# Designing an antibody Fv against ClpS

A glutamine at the start of a helix, hydrogen-bonded by the starting antibody's heavy chain, marks this largely helical site on the ATP-dependent Clp protease adapter protein ClpS from Oscillatoriales.

Target sequence: MSVETIEKRSTVRKIAPRYRVLLHNDDFNSMEYVVQTLMHTVPSLTQPQAVNIMMEAHTNGLAVVIICAQEHAEFYSETLNNHGLISTIEPDE

Starting Fv: VH: EVQLVESGGGLVQPGGSLRLSCAASGFDFSMYSMNWVRQAPGKGLEWVSYINSVTGEIYYADSVKGRFTISRDNAKNSLYLQMNSLRAEDTAVYYCARDHILHPKLPSEDNDGYWGQGTLVTVSS VL: DIVMTQSPLSLPVTPGEPASISCRSSQSLLDGNGYNYLDWYLQKPGQSPQLLIYLASYRLSGVPDRFSGSGSGTDFTLKISRVEAEDVGVYYCMQSYDLFTFGQGTRLEIK

Modelled complex:
């Protein structure tokens, strides 16, 4: 398939679909570890943002970590899981 | 009691240098990201620099990039700002400020943002 | 670079009357969890700035309930239901979504 062929399929003029990186609650990791792991994995997160994400997951069972392109979302989620957190991704609608 | 005490301000000629210090007490300094914020006489607040507590990443406002260096020494509970190539527009009160880490469902003690009293830097010939 | 714009820049108020301060950002401060990274500070004469409202609408402990924050995305408002003499000073909004940027400040004065 040529590069030119992929362009005709959508209203998106090469705007990549966005994905949500989700953090799920767990009872094993300390709040400090979760915050540190979020900040190391997603460098754009500030400490207040990482604390807020951790608290949201803790209180509501689920939090959005970041919304980004699919490849980055897959990387962040895989990295979070590799560090013992529970993470999934889904399309941002 | 949370305390942040800035020092090192003074009068300096354009092109000169000063080193500001901020002594922290009453909280676990290593756990908090820290900022320098300045305020020119009669003017508004301007963020200057930030150092991340976890990653150690450092950011500067464009107006000071290449001239100012933020650093911290967690063993001494101290934050620093090395200011080089000073200009008249750098004249300001410089505040040391701790990030808040507040959430509606998190106890707010020891998580509040806090600002020191500031130290005056005057750049004048 | 997120630009923060406050209005009005000067706000004379009769004691006991309400006051309203607007803050607008050049891009959305809303995260994926529904929180807006917008804080309100008050700098009283001769003092360091003090936090009043965090995450757009949450009052810091000890802040009187006559202060309220509202808004979402790019448009935010701080309201004081009945201004008291001790409320005099300069009010700043600050975004913490991407680094930090202050608005220009709103000077609240008793007339």
């Amino acid at each position: 398939m040529s590069v030119e062929t992929i362009e005709k399929r959508s209203t998106v003029r090469k705007i990549a679909p966005r994905y949500r990186v989700l953090l799920h609650n767990d009872d094993f990791n300390s709040m400090e570890y979760v915050v540190q792991t979020l900040m190391h994995t997603v460098p754009s997160l500030t400490q207040p943002q990482a604390v807020n994400i951790m608290m949201e997951a803790h209180t509501n069972g689920l939090a959005v970590v970041i919304i980004c392109a699919q490849e980055h979302a897959e990387f962040y989620s895989e990295t979070l899981n590799n560090h013992g957190l529970i993470s999934t991704i889904e399309p941002d609608e | 009691e949370v305390q942040l005490v800035e020092s090192g301000g003074g009068l300096v000629q354009p092109g000169g240098s000063l080193r500001l210090s901020c002594a922290a007490s009453g909280f676990d300094f290593s756990m908090y990201s820290m900022n320098w914020v300045r305020q020119a006489p009669g003017k508004g607040l301007e963020w200057v620099s930030y150092i991340n507590s976890v990653t150690g990443e450092i950011y500067y406002a464009d107006s000071v990039k290449g001239r100012f260096t933020i650093s911290r020494d967690n063993a001494k509970n101290s934050l620093y700002l090395q200011m080089n190539s000073l200009r008249a527009e750098d004249t300001a009160v410089y505040y040391c400020a701790r990030d808040h880490i507040l959430h509606p469902k998190l106890p707010s003690e020891d998580n509040d943002g806090y600002w020191g009293q500031g130290t005056l830097v005057t750049v004048s010939s | 670079d997120i630009v923060m714009t406050q209005s009005p820049l000067s706000l004379p108020v009769t004691p006991g009357e309400p006051a309203s301060i607007s803050c607008r950002s050049s891009q959305s401060l809303l995260d994926g969890n529904g929180y807006n990274y917008l804080d309100w500070y008050l700098q009283k004469p001769g003092q360091s700035p003090q936090l009043l409202i965090y995450l757009a609408s949450y009052r810091l402990s000890g802040v009187p309930d006559r202060f309220s924050g509202s808004g979402s995305g790019t448009d935010f408002t701080l309201k004081i239901s009945r201004v008291e003499a001790e409320d005099v000073g300069v009010y700043y909004c600050m975004q913490s979504y991407d680094l930090f940027t202050f608005g220009q400040g709103t000077r609240l004065e008793i007339k």

All structures and binding outcomes here come from computation, not experiment. Numbering runs sequentially along each chain and follows no antibody scheme.

The glutamine is target Q47. At the outset, the heavy chain also covers target Q36, M39, H40, V51 and M55, the light chain meets Q49, E56, A63 and V64, and both reach N52. Each round tests substitutions on the incumbent, the best design so far.

## Round 1: heavy-chain S33R, light-chain Y37S

Heavy-chain S33 in CDR-H1 hydrogen-bonds to target Q47, while light-chain Y37 in CDR-L1 lies against target Q49 and N52 and hydrogen-bonds to the latter. Once S33R/Y37S is made, the predicted interaction is undermined, and the starting design stays.

The variant has no reliable pose. Arginine may crowd Q47, and serine may fall short of N52, but the effects cannot be separated.

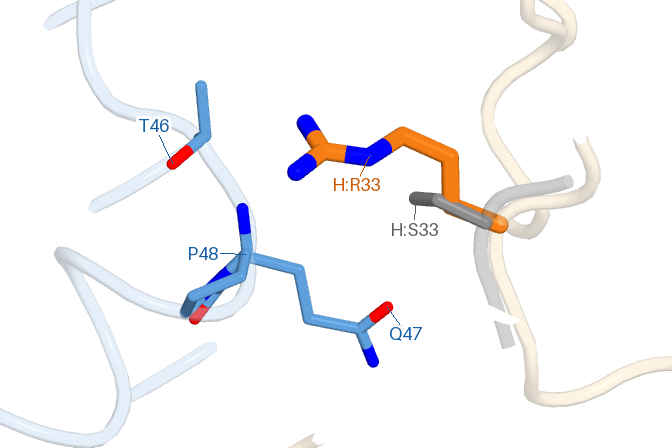
Heavy-chain S33R overlaid on the incumbent's pose near target T46, Q47 and P48, with the old side chain gray, the new one orange and target residues blue. In every panel, a dashed line is a polar contact in that particular model; the text counts only contacts that most of the models share.

## Round 2: light-chain S96G

Light-chain S96 in CDR-L3 only grazes target Q49. Swap in S96G and the antibody ends up a stronger predicted binder, becoming the incumbent.

The glycine backbone hydrogen-bonds to Q49, while heavy-chain S53 loses its bond to target Q47. Removing the side chain may let the loop settle more comfortably.

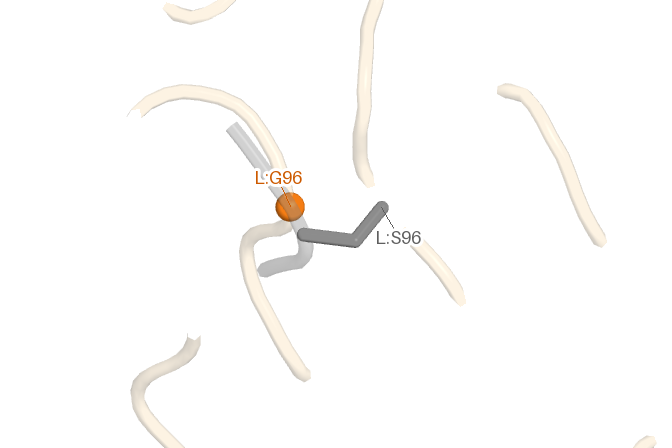
Light-chain S96G, with no target residue near enough to draw.

## Round 3: heavy-chain Y32N

Heavy-chain Y32 in CDR-H1 makes only marginal contact with target Q47. Y32N gives roughly unchanged predicted affinity and is not carried forward.

Asparagine is just as peripheral, suggesting that the aromatic ring contributes little to this interface.

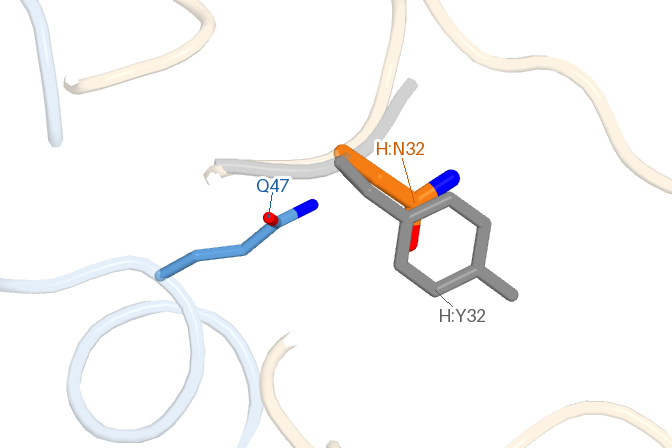
Heavy-chain Y32N beside target Q47.

## Round 4: heavy-chain L106K

Heavy-chain L106 in CDR-H3 rests against target M55. For L106K, we'd expect binding to be much weaker than the incumbent's, so leucine stays.

The complex cannot be modelled with confidence. Methionine offers a nonpolar surface, which probably suits leucine better than a side chain whose charged tip needs water or a polar partner.

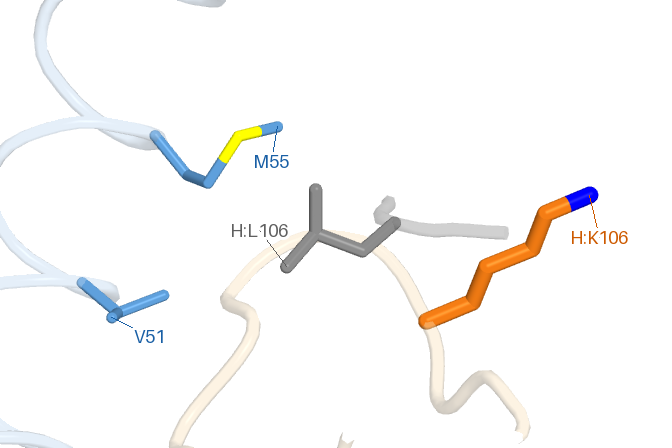
Heavy-chain L106K overlaid on the incumbent's pose near target V51 and M55.

## Round 5: heavy-chain Y32N, light-chain D31N

Heavy-chain Y32 brushes target Q47, and light-chain D31 in CDR-L1 brushes target N52. Versus the incumbent, Y32N/D31N is predicted to be by far the weaker binder, and it is dropped.

No dependable pose emerges. Since Y32N alone is about neutral, suspicion falls on D31N or the combination. The sparse contacts do not explain the loss, though the aspartate's charge might help organize its loop.

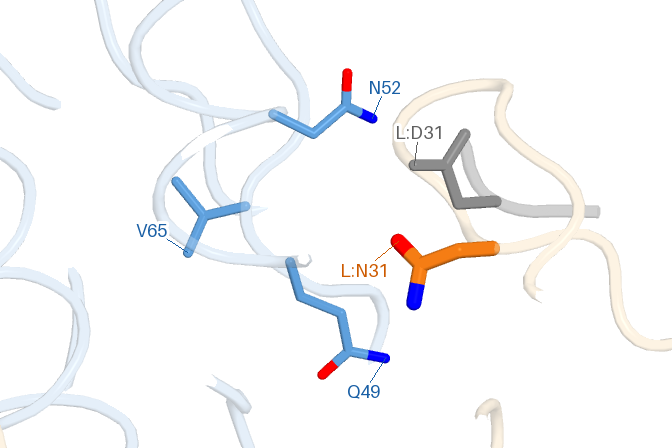
Light-chain D31N overlaid on the incumbent's pose near target Q49, N52 and V65.

## Round 6: heavy-chain L106S

This round returns to heavy-chain L106, the leucine against target M55. Once L106S is made, the modelled interaction is severely undermined, and the incumbent stands.

Again the pose is uncertain. A small neutral residue fares poorly, as does a long charged one, so the likely common cause is the loss of leucine's hydrophobic packing.

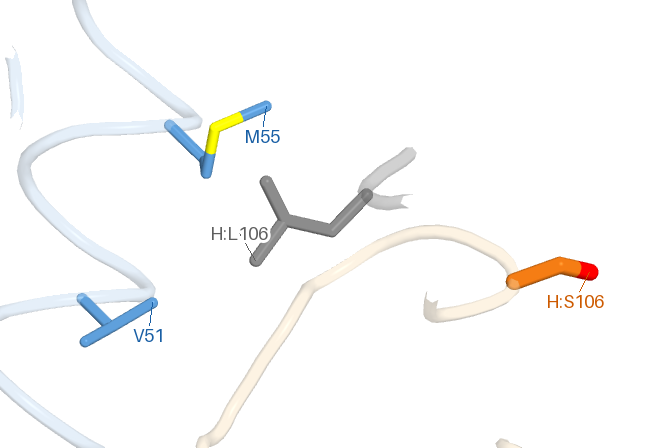
Heavy-chain L106S overlaid on the incumbent's pose near target V51 and M55.

## Round 7: heavy-chain I101M, light-chain L55V

Heavy-chain I101 in CDR-H3 sits against target Q47 and V51, and light-chain L55 in CDR-L2 skims target N52. Swap in I101M/L55V and the computed binding ends up stronger, so both substitutions join the incumbent.

Methionine keeps isoleucine's partners, and valine stays marginal. Elsewhere, light-chain Y35 gains packing against target E56, and heavy-chain H103 loses its hydrogen bond to N52. Flexible methionine may fit V51 well, or the smaller valine may give its neighbors room; this round cannot assign the credit.

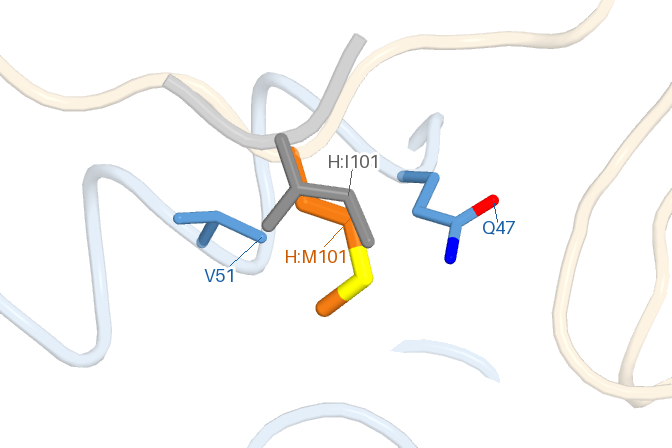
Heavy-chain I101M with target Q47 and V51.

## Round 8: heavy-chain S53G/D99N

Heavy-chain S53 in CDR-H2 lightly contacts target M39 and Q47, while heavy-chain D99 in CDR-H3 lies against target Q47 and P48. S53G/D99N brings a large loss of predicted affinity and is set aside.

Glycine makes no consistent contact with the target, and asparagine keeps P48 but loses Q47. Added flexibility in CDR-H2 or the missing charge in CDR-H3 could each unsettle the fit around Q47.

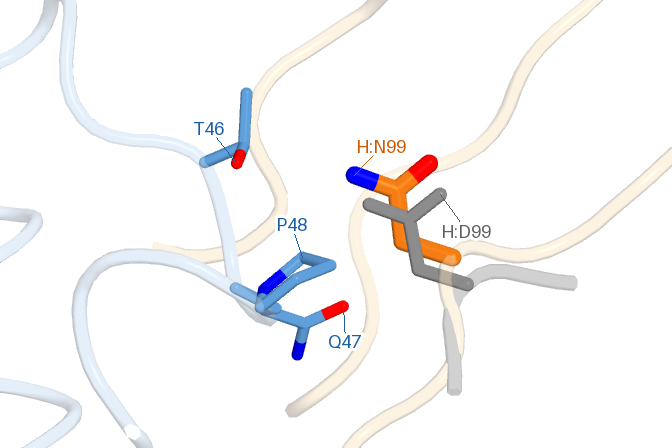
Heavy-chain D99N with target T46, Q47 and P48.

## Round 9: heavy-chain M31S

Heavy-chain M31 in CDR-H1 hydrogen-bonds to target Q47 through its backbone, and its initial packing against target E32 is gone by this stage. For M31S, we'd expect binding to be stronger than the incumbent's, and the substitution is adopted.

Serine keeps the same backbone bond, so the contacts do not explain the gain. A small polar residue may suit the area near target E32 and Q36 better than a methionine with nothing to lean on.

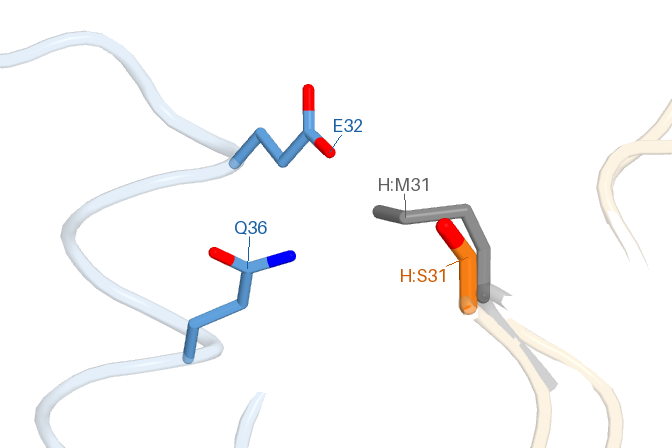
Heavy-chain M31S near target E32 and Q36.

## Round 10: light-chain V55L

V55L restores the original leucine at light-chain position 55, where valine has only glancing contact with target N52. Versus the incumbent, this variant is probably the weaker binder, so valine stays.

Leucine also just grazes N52. Light-chain F100 gains contact with target T46, but light-chain Y35 loses the packing against target E56 that appeared in round 7. The reversal isolates a benefit from valine, plausibly through the positioning of Y35, and leaves the contribution of heavy-chain I101M unknown.

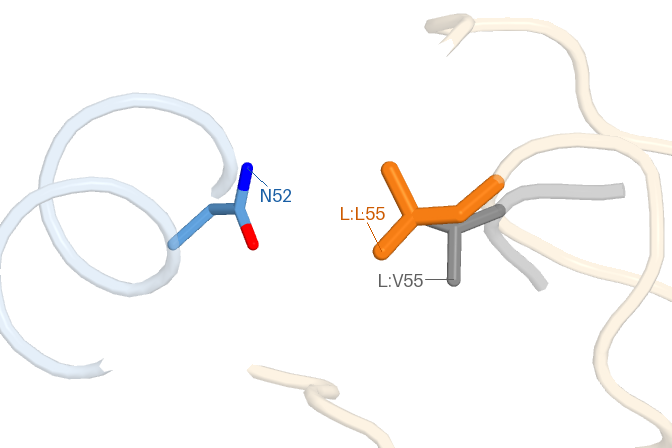
Light-chain V55L beside target N52.

## Round 11: heavy-chain D99G

Heavy-chain D99 now rests against target P48. Once D99G is made, the predicted interaction is badly undermined, and aspartate is retained.

The variant has no trustworthy pose. Glycine removes the side chain that meets P48 and may loosen the base of CDR-H3. A role for the carboxylate would also fit round 8, although D99N is not tested alone.

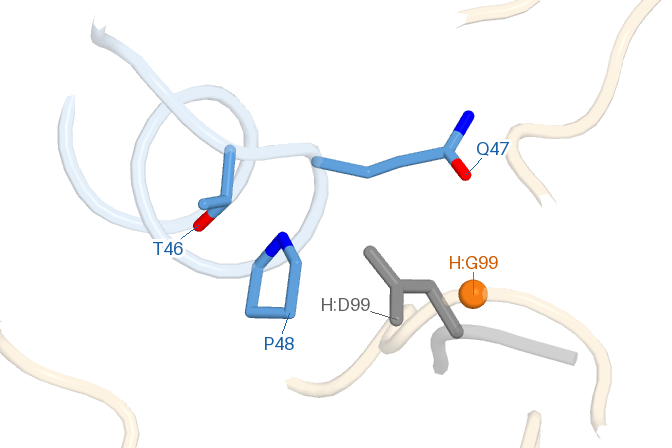
Heavy-chain D99G overlaid on the incumbent's pose near target T46, Q47 and P48.

## Round 12: light-chain N33I

Light-chain N33 in CDR-L1 nestles against target E56, A63 and V64 and hydrogen-bonds to the V64 backbone. Swap in N33I and the antibody ends up a far weaker predicted binder, leaving the incumbent in place.

Its placement on the target is unresolved. Isoleucine is close to asparagine in size but lacks the amide, so it probably leaves a backbone group on the target's strand unsatisfied.

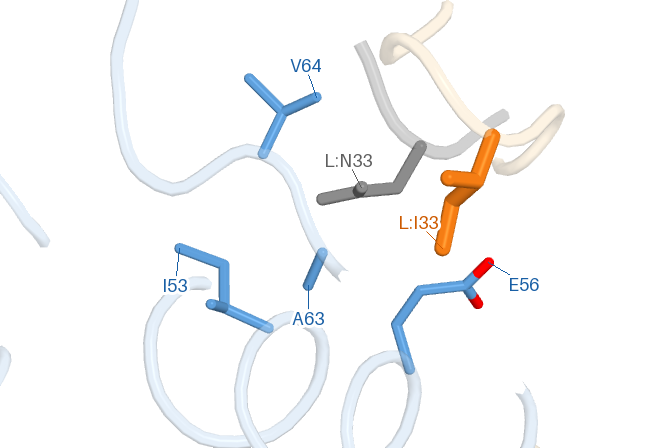
Light-chain N33I overlaid on the incumbent's pose near target I53, E56, A63 and V64.

## Round 13: heavy-chain L102H, light-chain G96A

Heavy-chain L102 in CDR-H3 skirts target V51 and N52, and light-chain G96 by now only grazes target Q49. L102H/G96A brings a loss of predicted affinity, and neither substitution is kept.

Histidine remains peripheral, the alanine backbone hydrogen-bonds to Q49, and heavy-chain Y50 gains contact with target T46. These added contacts do not account for a loss. Either substitution might strain its loop, and the Q49 bond alone is evidently no guarantee of a better design.

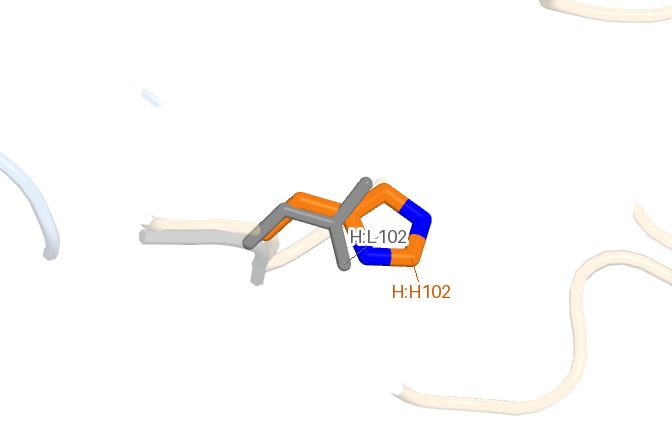
Heavy-chain L102H, with no target residue near enough to draw.

## Round 14: light-chain N33F

Light-chain N33, which bonds to the target V64 backbone beside E56 and A63, becomes phenylalanine. For N33F, we'd expect binding to be much weaker than the incumbent's, so asparagine remains.

No credible pose is found. Aliphatic and aromatic replacements both fare poorly, which suggests that hydrophobic surface cannot stand in for the amide's hydrogen bond.

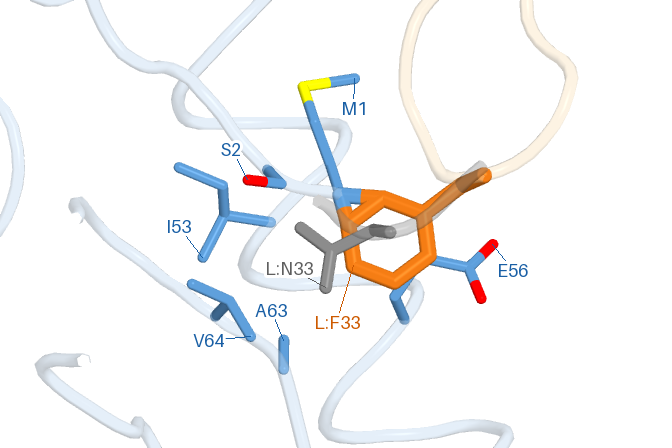
Light-chain N33F overlaid on the incumbent's pose near target I53, E56, A63 and V64.

## Round 15: light-chain Y37A

Light-chain Y37 spans target Q49 and N52 and hydrogen-bonds to N52. Versus the incumbent, Y37A is predicted to bind far more weakly and is not taken up.

Alanine has no lasting target contact, and the pose shifts. The tyrosine's ring and hydroxyl probably help position the antibody on this helix, and their loss may also contribute to the round 1 result.

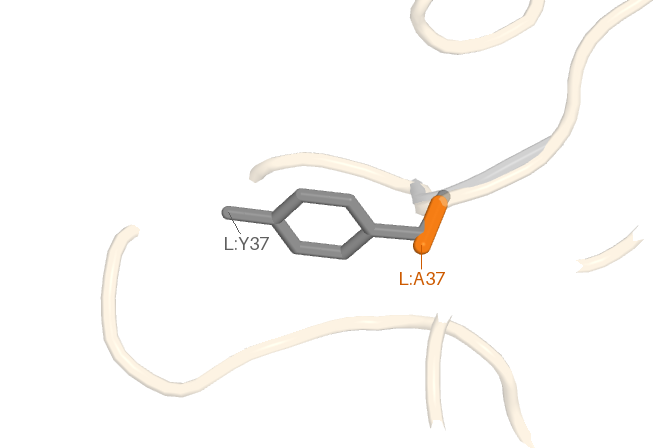
Light-chain Y37A, with the incumbent overlaid on the variant's pose and no target residue near enough to draw.

## Round 16: heavy-chain K105L, light-chain Y35E

Heavy-chain K105 in CDR-H3 brushes target M55 and T59, while light-chain Y35 in CDR-L1 lies against target N52 and E56 and hydrogen-bonds to E56. Once K105L/Y35E is made, the computed interaction is greatly undermined, and the incumbent holds.

The pose is unreliable. Glutamate would remove the ring and put a negative charge beside E56, a plausible cause, but K105L may share responsibility.

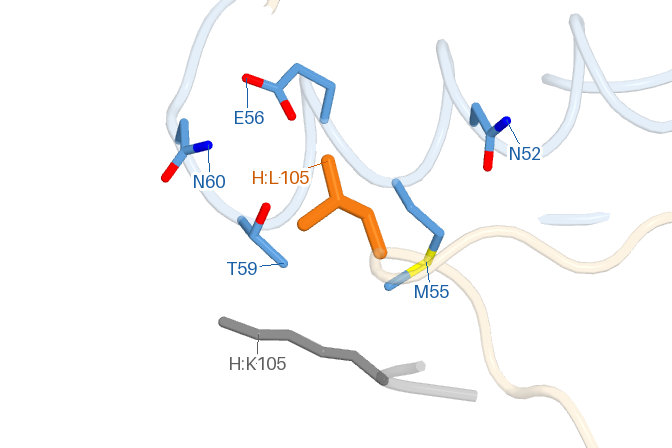
Heavy-chain K105L overlaid on the incumbent's pose near target N52, M55, E56, T59 and N60.

## The resulting design

The best design is the round 9 variant, carrying heavy-chain M31S/I101M and light-chain L55V/S96G. It is predicted to bind far better than the starting Fv, with moderate confidence in the modelled interface.

Final Fv: VH: EVQLVESGGGLVQPGGSLRLSCAASGFDFSSYSMNWVRQAPGKGLEWVSYINSVTGEIYYADSVKGRFTISRDNAKNSLYLQMNSLRAEDTAVYYCARDHMLHPKLPSEDNDGYWGQGTLVTVSS VL: DIVMTQSPLSLPVTPGEPASISCRSSQSLLDGNGYNYLDWYLQKPGQSPQLLIYVASYRLSGVPDRFSGSGSGTDFTLKISRVEAEDVGVYYCMQGYDLFTFGQGTRLEIK

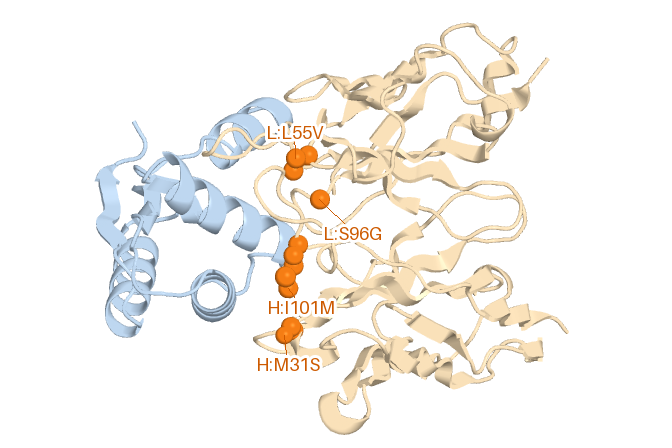
The whole final complex, with the target pale blue, the antibody pale orange and side chains that differ from the start as orange spheres.

## What ClpS wants from a binder

The predictions favor hydrogen-bonding partners for the target's polar groups. Light-chain N33 offers an amide to the V64 backbone, and light-chain Y37 and Y35 offer rings and hydroxyls to N52 and E56, though Y35 is not tested alone. Target Q47 bonds to the backbone of heavy-chain S31 and S33, and target Q49 to that of light-chain Y97. Aspartate is preferred at heavy-chain 99, against target P48.

Nonpolar patches call for hydrophobic partners, most clearly heavy-chain L106 on target M55. Heavy-chain M101 covers target V51, and the untested heavy-chain V54 covers target Q36, M39 and H40. Where side chains make little direct contact, the models favor smaller ones at three positions: serine at heavy-chain 31, valine at light-chain 55 and glycine at light-chain 96.

The predictions argue against hydrophobic replacements for light-chain N33, polar replacements for heavy-chain L106, and trimming light-chain Y37 or heavy-chain D99. Paired substitutions add less certain warnings against arginine at heavy-chain 33, removing the charge of light-chain D31, and placing an acidic residue opposite target E56.